# A nanobody against Oceanobacillus iheyensis arsenate reductase

The surface this nanobody covers on arsenate reductase is mostly loop: a proline-rich stretch with a methionine and several charged side chains, bordered by helix and strand. All structures and effects on binding described here are computed, not measured.

Target: MSKKIIYFLCTGNSCRSQMAEGWGKKILGEEWDVYSAGIEAHGLNPNAIKAMREVDIDITNQTSDQIDKDILNKADFVVTLCGDAKDKCPMTPPHVKRDHWGFEDPAKAQGTEEEKWTVFQQVRDKIGDRIKVFAKTGE

Starting nanobody: QWQLVESGGGLVQAGGSLRLSCTASGFTFSDADLGWYRQTAGNEREWVAFILMIGLEFYADSVKGRFTISRDNAKNTVYLQMNSLKPEDTAVYYCAAATFSRRRWSWGQGTPVTVSS

Predicted starting complex, target first:
């Protein structure tokens, strides 16, 4: 009995796709193998770790990776998370099923440190909510 | 306006090689994902090869080991090196491009390839 593969993609694989991997492993992990990657590997953002701990999800063992050719080719579903004008997420090969769930990059939030943190928490929660919808609907 | 212009098609004997080129303009080439498709009469276009903006390459099973896609961002050009050609490779070959911001494929006009037995 093999699990389906879902692949979360973003530009840097530091914030949004890392939080999506964390949520995905918790919510989808019985039916799905969950991976994340980016065009670049910018390292796991400490604020992503902190934000996910607030919702009792430990992502410290996750890695920041560039897109893996074999995972992308084998994926049953690919989700792109890029939502900012400066983001660069790749298309997939045409045969790979995909969807786009654009989210703001919380690392680029402006304002006081407290305002920036609030954006981080909001993006974390929006990603979690979207994955819960996917878990119920398959879409 | 996006333009994609294929060249390098022609008639070749089975077992031979051809190199297709596709020169692009009207968009930031280095941001684009690029592909080659082919179409025979009466059939839908069939995906052949795909190269991501980051250089990762993917191939249809029917061409793995025989065809190589590559890109030269300095020349705004994507290539398809076709080796060990078979009569079933006979088709019109189309270049395709997409960027994340424009999520639809744009197509060239095609270049015919005929592989004689």
């Amino acid at each position: 009995m093999s699990k389906k593969i879902i692949y979360f993609l973003c530009t840097g694989n530091s914030c949004r796709s890392q939080m999506a991997e964390g949520w995905g492993k918790k919510i989808l992990g019985e039916e799905w193998d969950v991976y994340s990657a980016g065009i670049e590997a910018h390292g796991l953002n400490p604020n992503a770790i902190k934000a996910m701990r607030e919702v009792d999800i430990d992502i410290t063992n996750q890695t920041s990776d560039q897109i893996d050719k074999d995972i992308l080719n084998k994926a049953d579903f690919v989700v792109t998370l890029c939502g900012d004008a400066k983001d660069k997420c790749p298309m997939t090969p045409p045969h790979v099923k995909r969807d786009h769930w654009g989210f703001e990059d919380p690392a680029k939030a402006q304002g006081t440190e407290e305002e920036k943190w609030t954006v981080f928490q909001q993006v974390r929660d929006k990603i979690g909510d979207r994955i819960k919808v996917f878990a119920k609907t398959g879409e | 306006q996006w333009q994609l212009v294929e060249s390098g098609g022609g008639l070749v004997q089975a077992g031979g090689s051809l190199r297709l080129s596709c020169t692009a303009s009207g968009f930031t080439f280095s941001d684009a994902d690029l592909g080659w498709y082919r179409q025979t009469a009466g059939n839908e276009r069939e995906w052949v090869a795909f190269i991501l903006m980051i250089g990762l390459e993917f191939y249809a099973d029917s061409v793995k080991g025989r065809f190589t896609i590559s890109r030269d961002n300095a020349k705004n050009t994507v290539y398809l090196q076709m080796n060990s050609l078979k009569p079933e490779d006979t088709a019109v070959y189309y270049c395709a491009a997409a960027t994340f911001s424009r999520r639809r494929w744009s197509w060239g006009q095609g270049t015919p390839v005929t592989v004689s037995s």

Numbering is sequential along each chain, not by antibody convention. At the start, the binder's Trp47, Phe50, Leu52 and Phe58 cover the target loop from Pro90 to His95, while its Phe100, in CDR3, lies against target Cys82, Cys89 and His100. Each mutant is made from, and compared with, the best design so far, the working design.

## Asp33Met, Leu56Met and Phe58Trp

Introducing Asp33Met, Leu56Met and Phe58Trp lowers predicted affinity. Binder Asp33 normally hydrogen-bonds to the backbone of target Met91, which a methionine side chain cannot mimic, while Leu56 and Phe58 in CDR2 flank target Lys69. The mutant cannot be placed reliably, so the cause stays open.

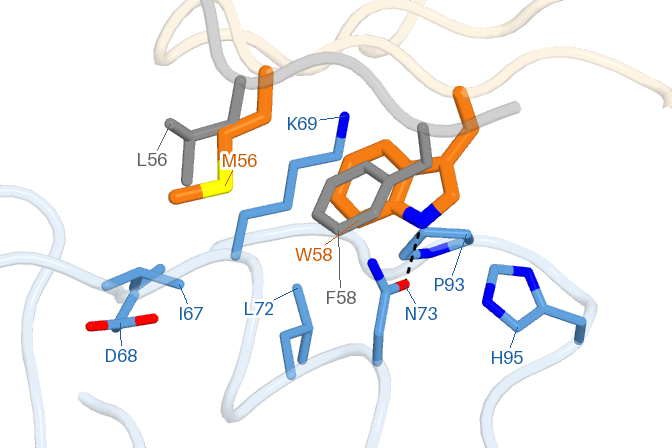
Phe58Trp and Leu56Met near target Lys69, Leu72 and Pro93, with old side chains gray, new ones orange and target residues blue. In every panel, a dashed line is a polar contact in that particular model; a bond that most other predictions lack is treated as absent in the text.

## Asp33Ser, Arg103Glu and Trp105Pro

Asp33Ser, Arg103Glu and Trp105Pro nudge predicted binding slightly up, and this mutant becomes the working design. Binder Ser33 only grazes target Met91, position 103 trades target His100 for Met91, and Pro105 gives up the tryptophan's contact with target Pro94. These mostly thinner contacts do not explain the gain.

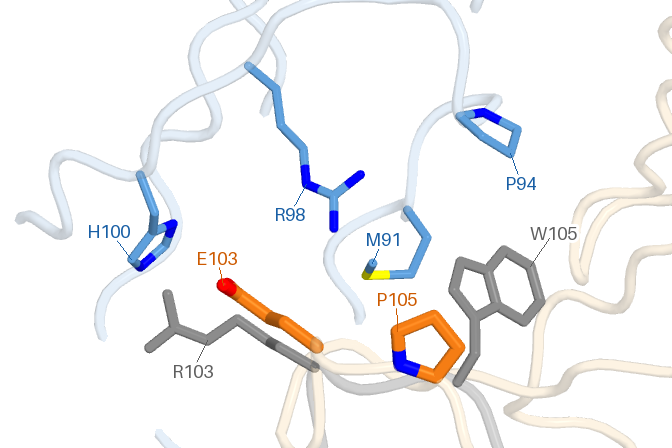
Arg103Glu and Trp105Pro with target Met91, Pro94, Arg98 and His100.

## Ile54Met and Thr99Arg

As for Ile54Met and Thr99Arg, the binder ends up binding worse in the model. Its residue 54 moves from target Ile67 to Ile39, its new arginine only brushes the loop, and its Phe100 leaves target Cys89 and His100. Losing that aromatic packing may be the cost.

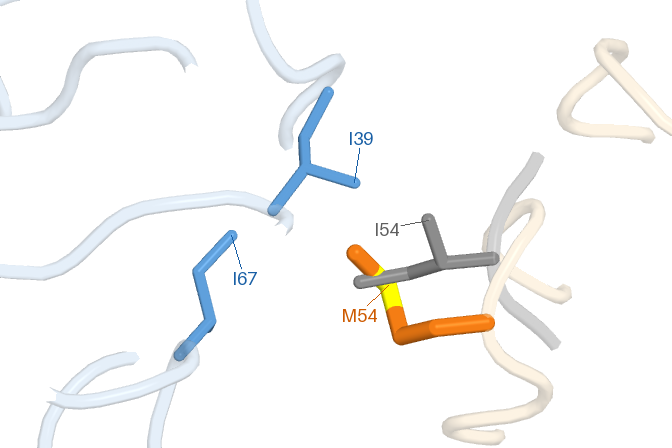
Ile54Met beside target Ile39 and Ile67.

## Phe50Tyr and Phe100Asn

With Phe50Tyr and Phe100Asn, the binder is expected to bind about as tightly, and the working design stands. Its Tyr50 covers target Thr92, Pro93 and Pro94 as phenylalanine does. Its Asn100 keeps target Cys89 and loses His100, perhaps compensating with a hydrogen bond to the target's Asp87 backbone.

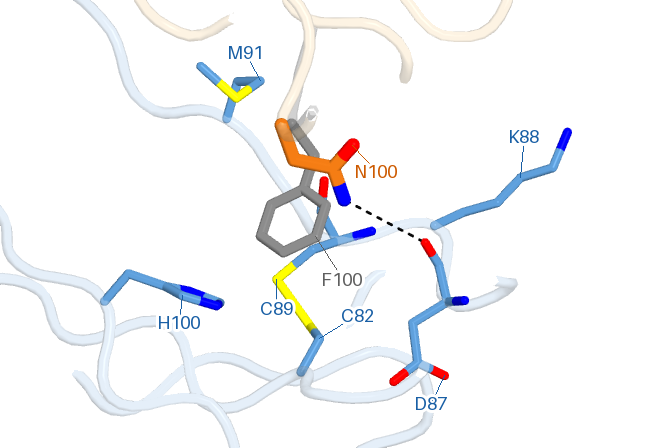
Phe100Asn among target Asp87, Cys89 and His100.

## Ser33Asp and Ala98Ile

Introducing Ser33Asp and Ala98Ile sharply lowers predicted affinity. Binder Ser33 and Ala98 both lie just within reach of target Met91. Enlarging them together might crowd it in this background, but there is no trustworthy pose to check.

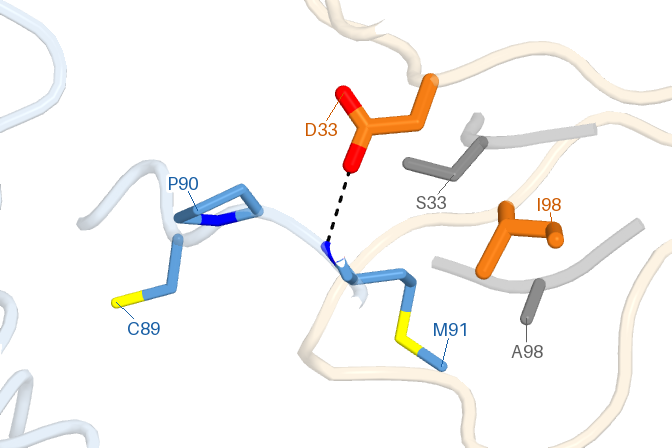
Ser33Asp and Ala98Ile near target Cys89, Pro90 and Met91.

## Met53Trp, Phe100His and Glu103Phe

Met53Trp, Phe100His and Glu103Phe send computed binding far down. In the working design, Met53 skims target Lys88, Phe100 rests on target Cys89 and His100, and Glu103 meets target Met91. The mutant's placement is too uncertain to show which change matters.

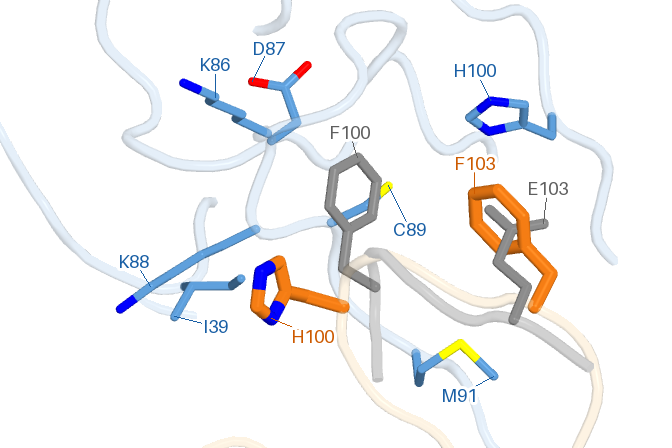
Phe100His and Glu103Phe near target Cys89, Met91 and His100, with the old binder overlaid on the new pose.

## Met53Phe and Ser101Arg

As for Met53Phe and Ser101Arg, the binder is predicted to bind better, and both are carried forward. Where its methionine only skims target Lys88, Phe53 packs against target Ile39, and binder Leu52 gains target Met91. A rigid ring plausibly suits that hydrophobic spot. Neither serine nor arginine at 101 makes a stable contact here, but the two substitutions are not tested apart.

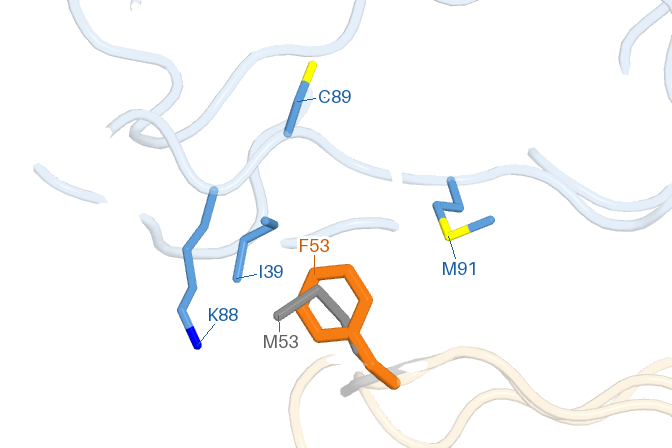
Met53Phe with target Ile39, Lys88 and Cys89.

## Phe53Leu, Ile54Leu and Leu56Met

With Phe53Leu, Ile54Leu and Leu56Met, the binder is expected to bind far less tightly. The original CDR2 trio covers target Ile39, Ile67 and Lys69, whereas the mutant finds no convincing pose. All three replacements are hydrophobic, which suggests that shape matters here as well as greasiness.

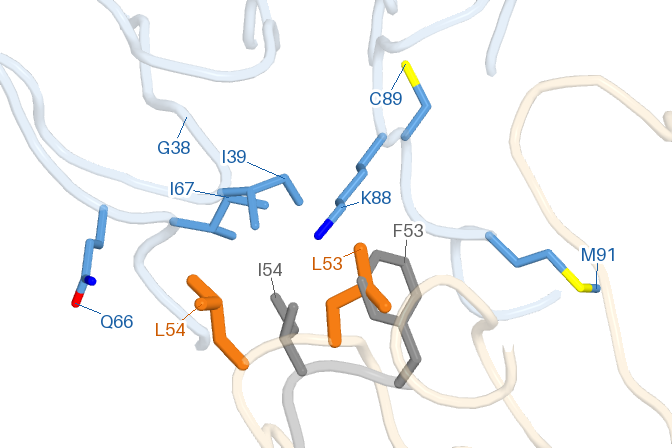
Ile54Leu and Phe53Leu near target Ile39, Ile67 and Lys88.

## Ser33Asp, Arg101Glu and Pro105Tyr

Introducing Ser33Asp, Arg101Glu and Pro105Tyr lowers modelled affinity. Binder Asp33 regains its hydrogen bond to target Met91 and Tyr105 reaches target Pro94, but binder Ile54 loses target Ile67. That loss, or the charge reversal at 101, which still makes no lasting contact, may outweigh the additions.

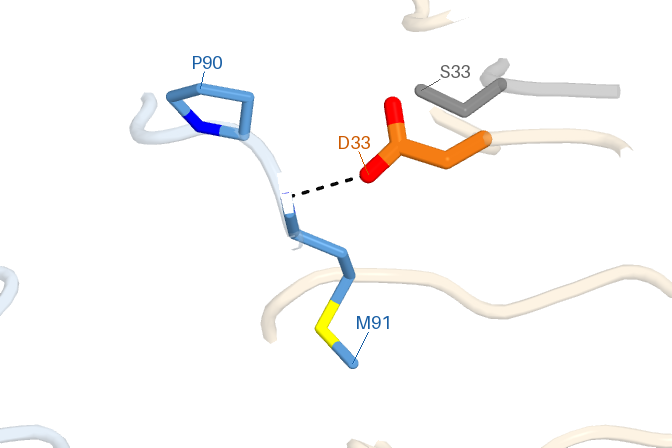
Ser33Asp beside target Pro90 and Met91.

## Ser33Asp and Ala98Ile, alongside Phe53 and Arg101

Ser33Asp and Ala98Ile leave predicted binding roughly flat and are not kept. Both new side chains settle on target Met91, with the aspartate bonding to its backbone. Possibly offsetting this, binder Glu103 loses a salt bridge it now makes with target Arg98, and binder Asp31 nears the like-charged target Asp87. The same pair is very costly before Phe53 and Arg101 arrive, so background matters.

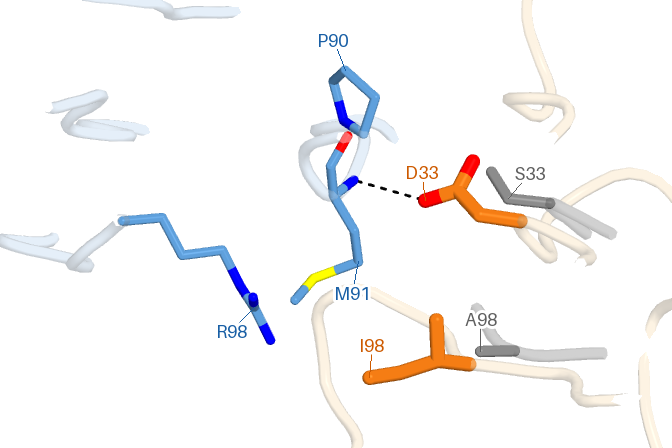
Ser33Asp and Ala98Ile with target Pro90, Met91 and Arg98.

## Leu34Phe and Glu103Arg

As for Leu34Phe and Glu103Arg, the binder ends up with weaker computed binding. Its residue 34 has no persistent target contact in either form. At 103, the salt bridge to target Arg98 gives way to neighbouring positive charges, the likelier cause, though binder Ile54 also slips off target Ile67.

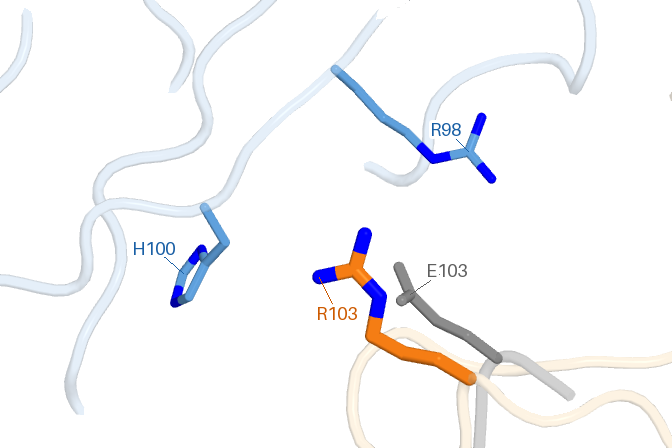
Glu103Arg near target Arg98 and His100.

## Thr99Ile and Glu103Leu

With Thr99Ile and Glu103Leu, the binder is expected to bind much less tightly. Its residue 99 only grazes target Met91 either way. Leu103 makes a backbone hydrogen bond to target Arg98 but cannot form the salt bridge, again suggesting that the negative charge is useful.

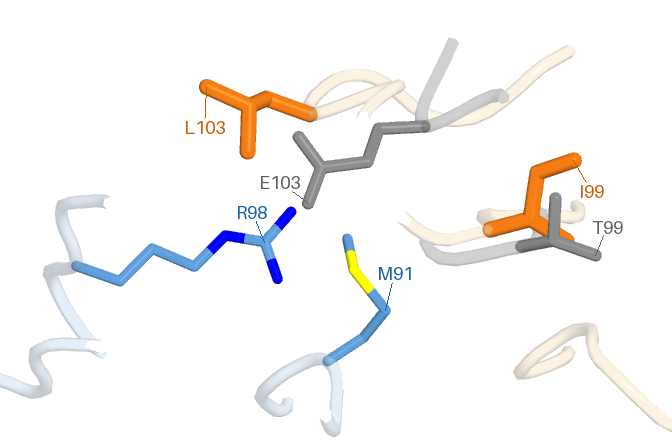
Glu103Leu and Thr99Ile with target Met91 and Arg98.

## Ser33Asp and Glu57Asp

Introducing Ser33Asp and Glu57Asp raises predicted affinity, giving a new working design. Binder Asp33 restores the hydrogen bond to the target's Met91 backbone. Where Glu57 hardly meets target Lys69, the shorter Asp57 makes both a salt bridge and a backbone hydrogen bond with it. Earlier mutants carrying Ser33Asp bring no gain, which hints at Asp57 or the combination, though neither substitution is isolated.

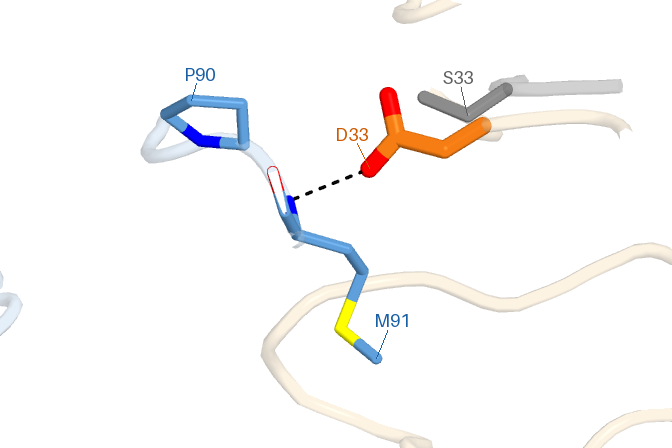
Ser33Asp against target Pro90 and Met91.

## Thr99Met, Phe100Ser and Arg101Glu

Thr99Met, Phe100Ser and Arg101Glu drive modelled binding steeply down. By now, the working design's Phe100 nestles among target Cys82, Asp87, Lys88, Cys89 and His100, and its Arg101 hydrogen-bonds to the target backbone at Asp84, Ala85 and Asp87. Serine surrenders nearly all that packing, glutamate turns to target Met91, Thr92 and Arg98, and position 99 stays marginal. Even Glu101's new salt bridge to target Arg98 apparently cannot repay the losses.

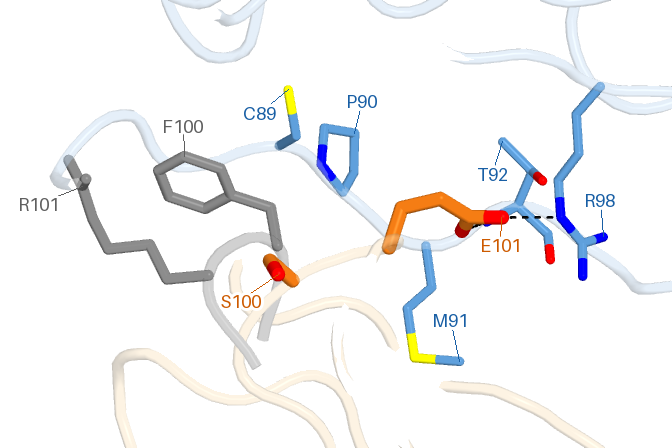
Arg101Glu and Phe100Ser near target Cys89, Met91, Thr92 and Arg98, with the old binder overlaid on the new pose.

## Phe53Glu and Thr99Ile

As for Phe53Glu and Thr99Ile, the binder is predicted to bind far worse. Its Phe53 spans target Ile39, Lys88, Cys89 and Pro90. Glutamate keeps Ile39 and pairs with Lys88, but sits near the like-charged target Glu40. The pose shifts, and binder Ile99 makes only glancing contacts. Charge seems a poor exchange for the ring, although Thr99Ile, present in an earlier large loss too, may contribute.

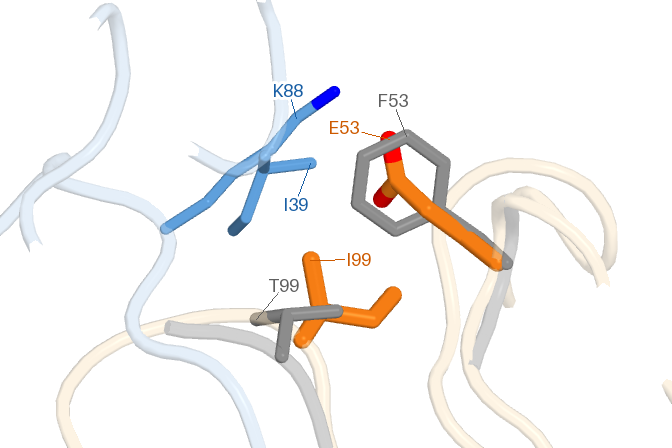
Phe53Glu and Thr99Ile with target Ile39 and Lys88, the old binder overlaid on the new pose.

## Phe53Leu and Phe58Gln

With Phe53Leu and Phe58Gln, the binder is expected to bind far less tightly. It loses the ring against target Ile39 and the ring bridging target Pro93 to the helix at Lys69, Leu72 and Asn73. Lost aromatic packing is a reasonable guess, but no dependable pose emerges.

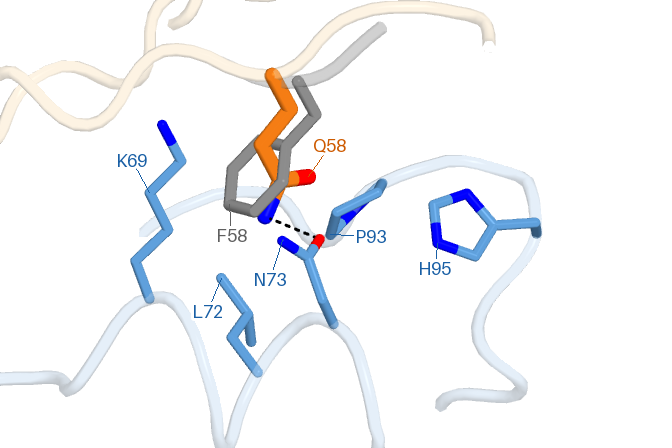
Phe58Gln near target Lys69, Leu72, Asn73 and Pro93.

## What this target wants from a binder

The best design overall is the one reached with Ser33Asp and Glu57Asp, and it is predicted to bind far better than the start, with moderate confidence in the interface. It carries Met53Phe, Glu57Asp, Ser101Arg, Arg103Glu and Trp105Pro, with position 33 back at aspartate.

Final nanobody: QWQLVESGGGLVQAGGSLRLSCTASGFTFSDADLGWYRQTAGNEREWVAFILFIGLDFYADSVKGRFTISRDNAKNTVYLQMNSLKPEDTAVYYCAAATFRRERPSWGQGTPVTVSS

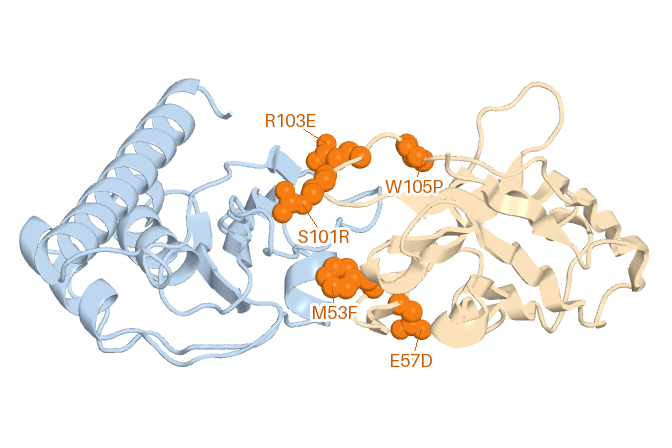
The final complex, target pale blue and binder pale orange, with side chains that differ from the start as orange spheres.

The predictions favor a well-fitted hydrophobic face: binder Trp47, Phe50 and Leu52 over the proline-rich loop, aromatic rings at 53 and 58, and Ile54 and Leu56 along target Ile39, Ile67 and Lys69. Phenylalanine suits binder position 100, although asparagine there is tolerated together with Tyr50 in an earlier background.

Around that face, they favor acidic binder residues opposite the target's basic ones: Asp31 at Lys88, Asp57 at Lys69 and Glu103 at Arg98. The binder's Asp33 and Arg101 add hydrogen bonds to the target's loop backbone.

They disfavor mutants that replace Phe53 or Phe58, remove the negative charge at 103, or put glutamate at 101, and even conservative reshaping of CDR2 can be costly. Because every mutant combines substitutions, these preferences are inferences that may change with the background.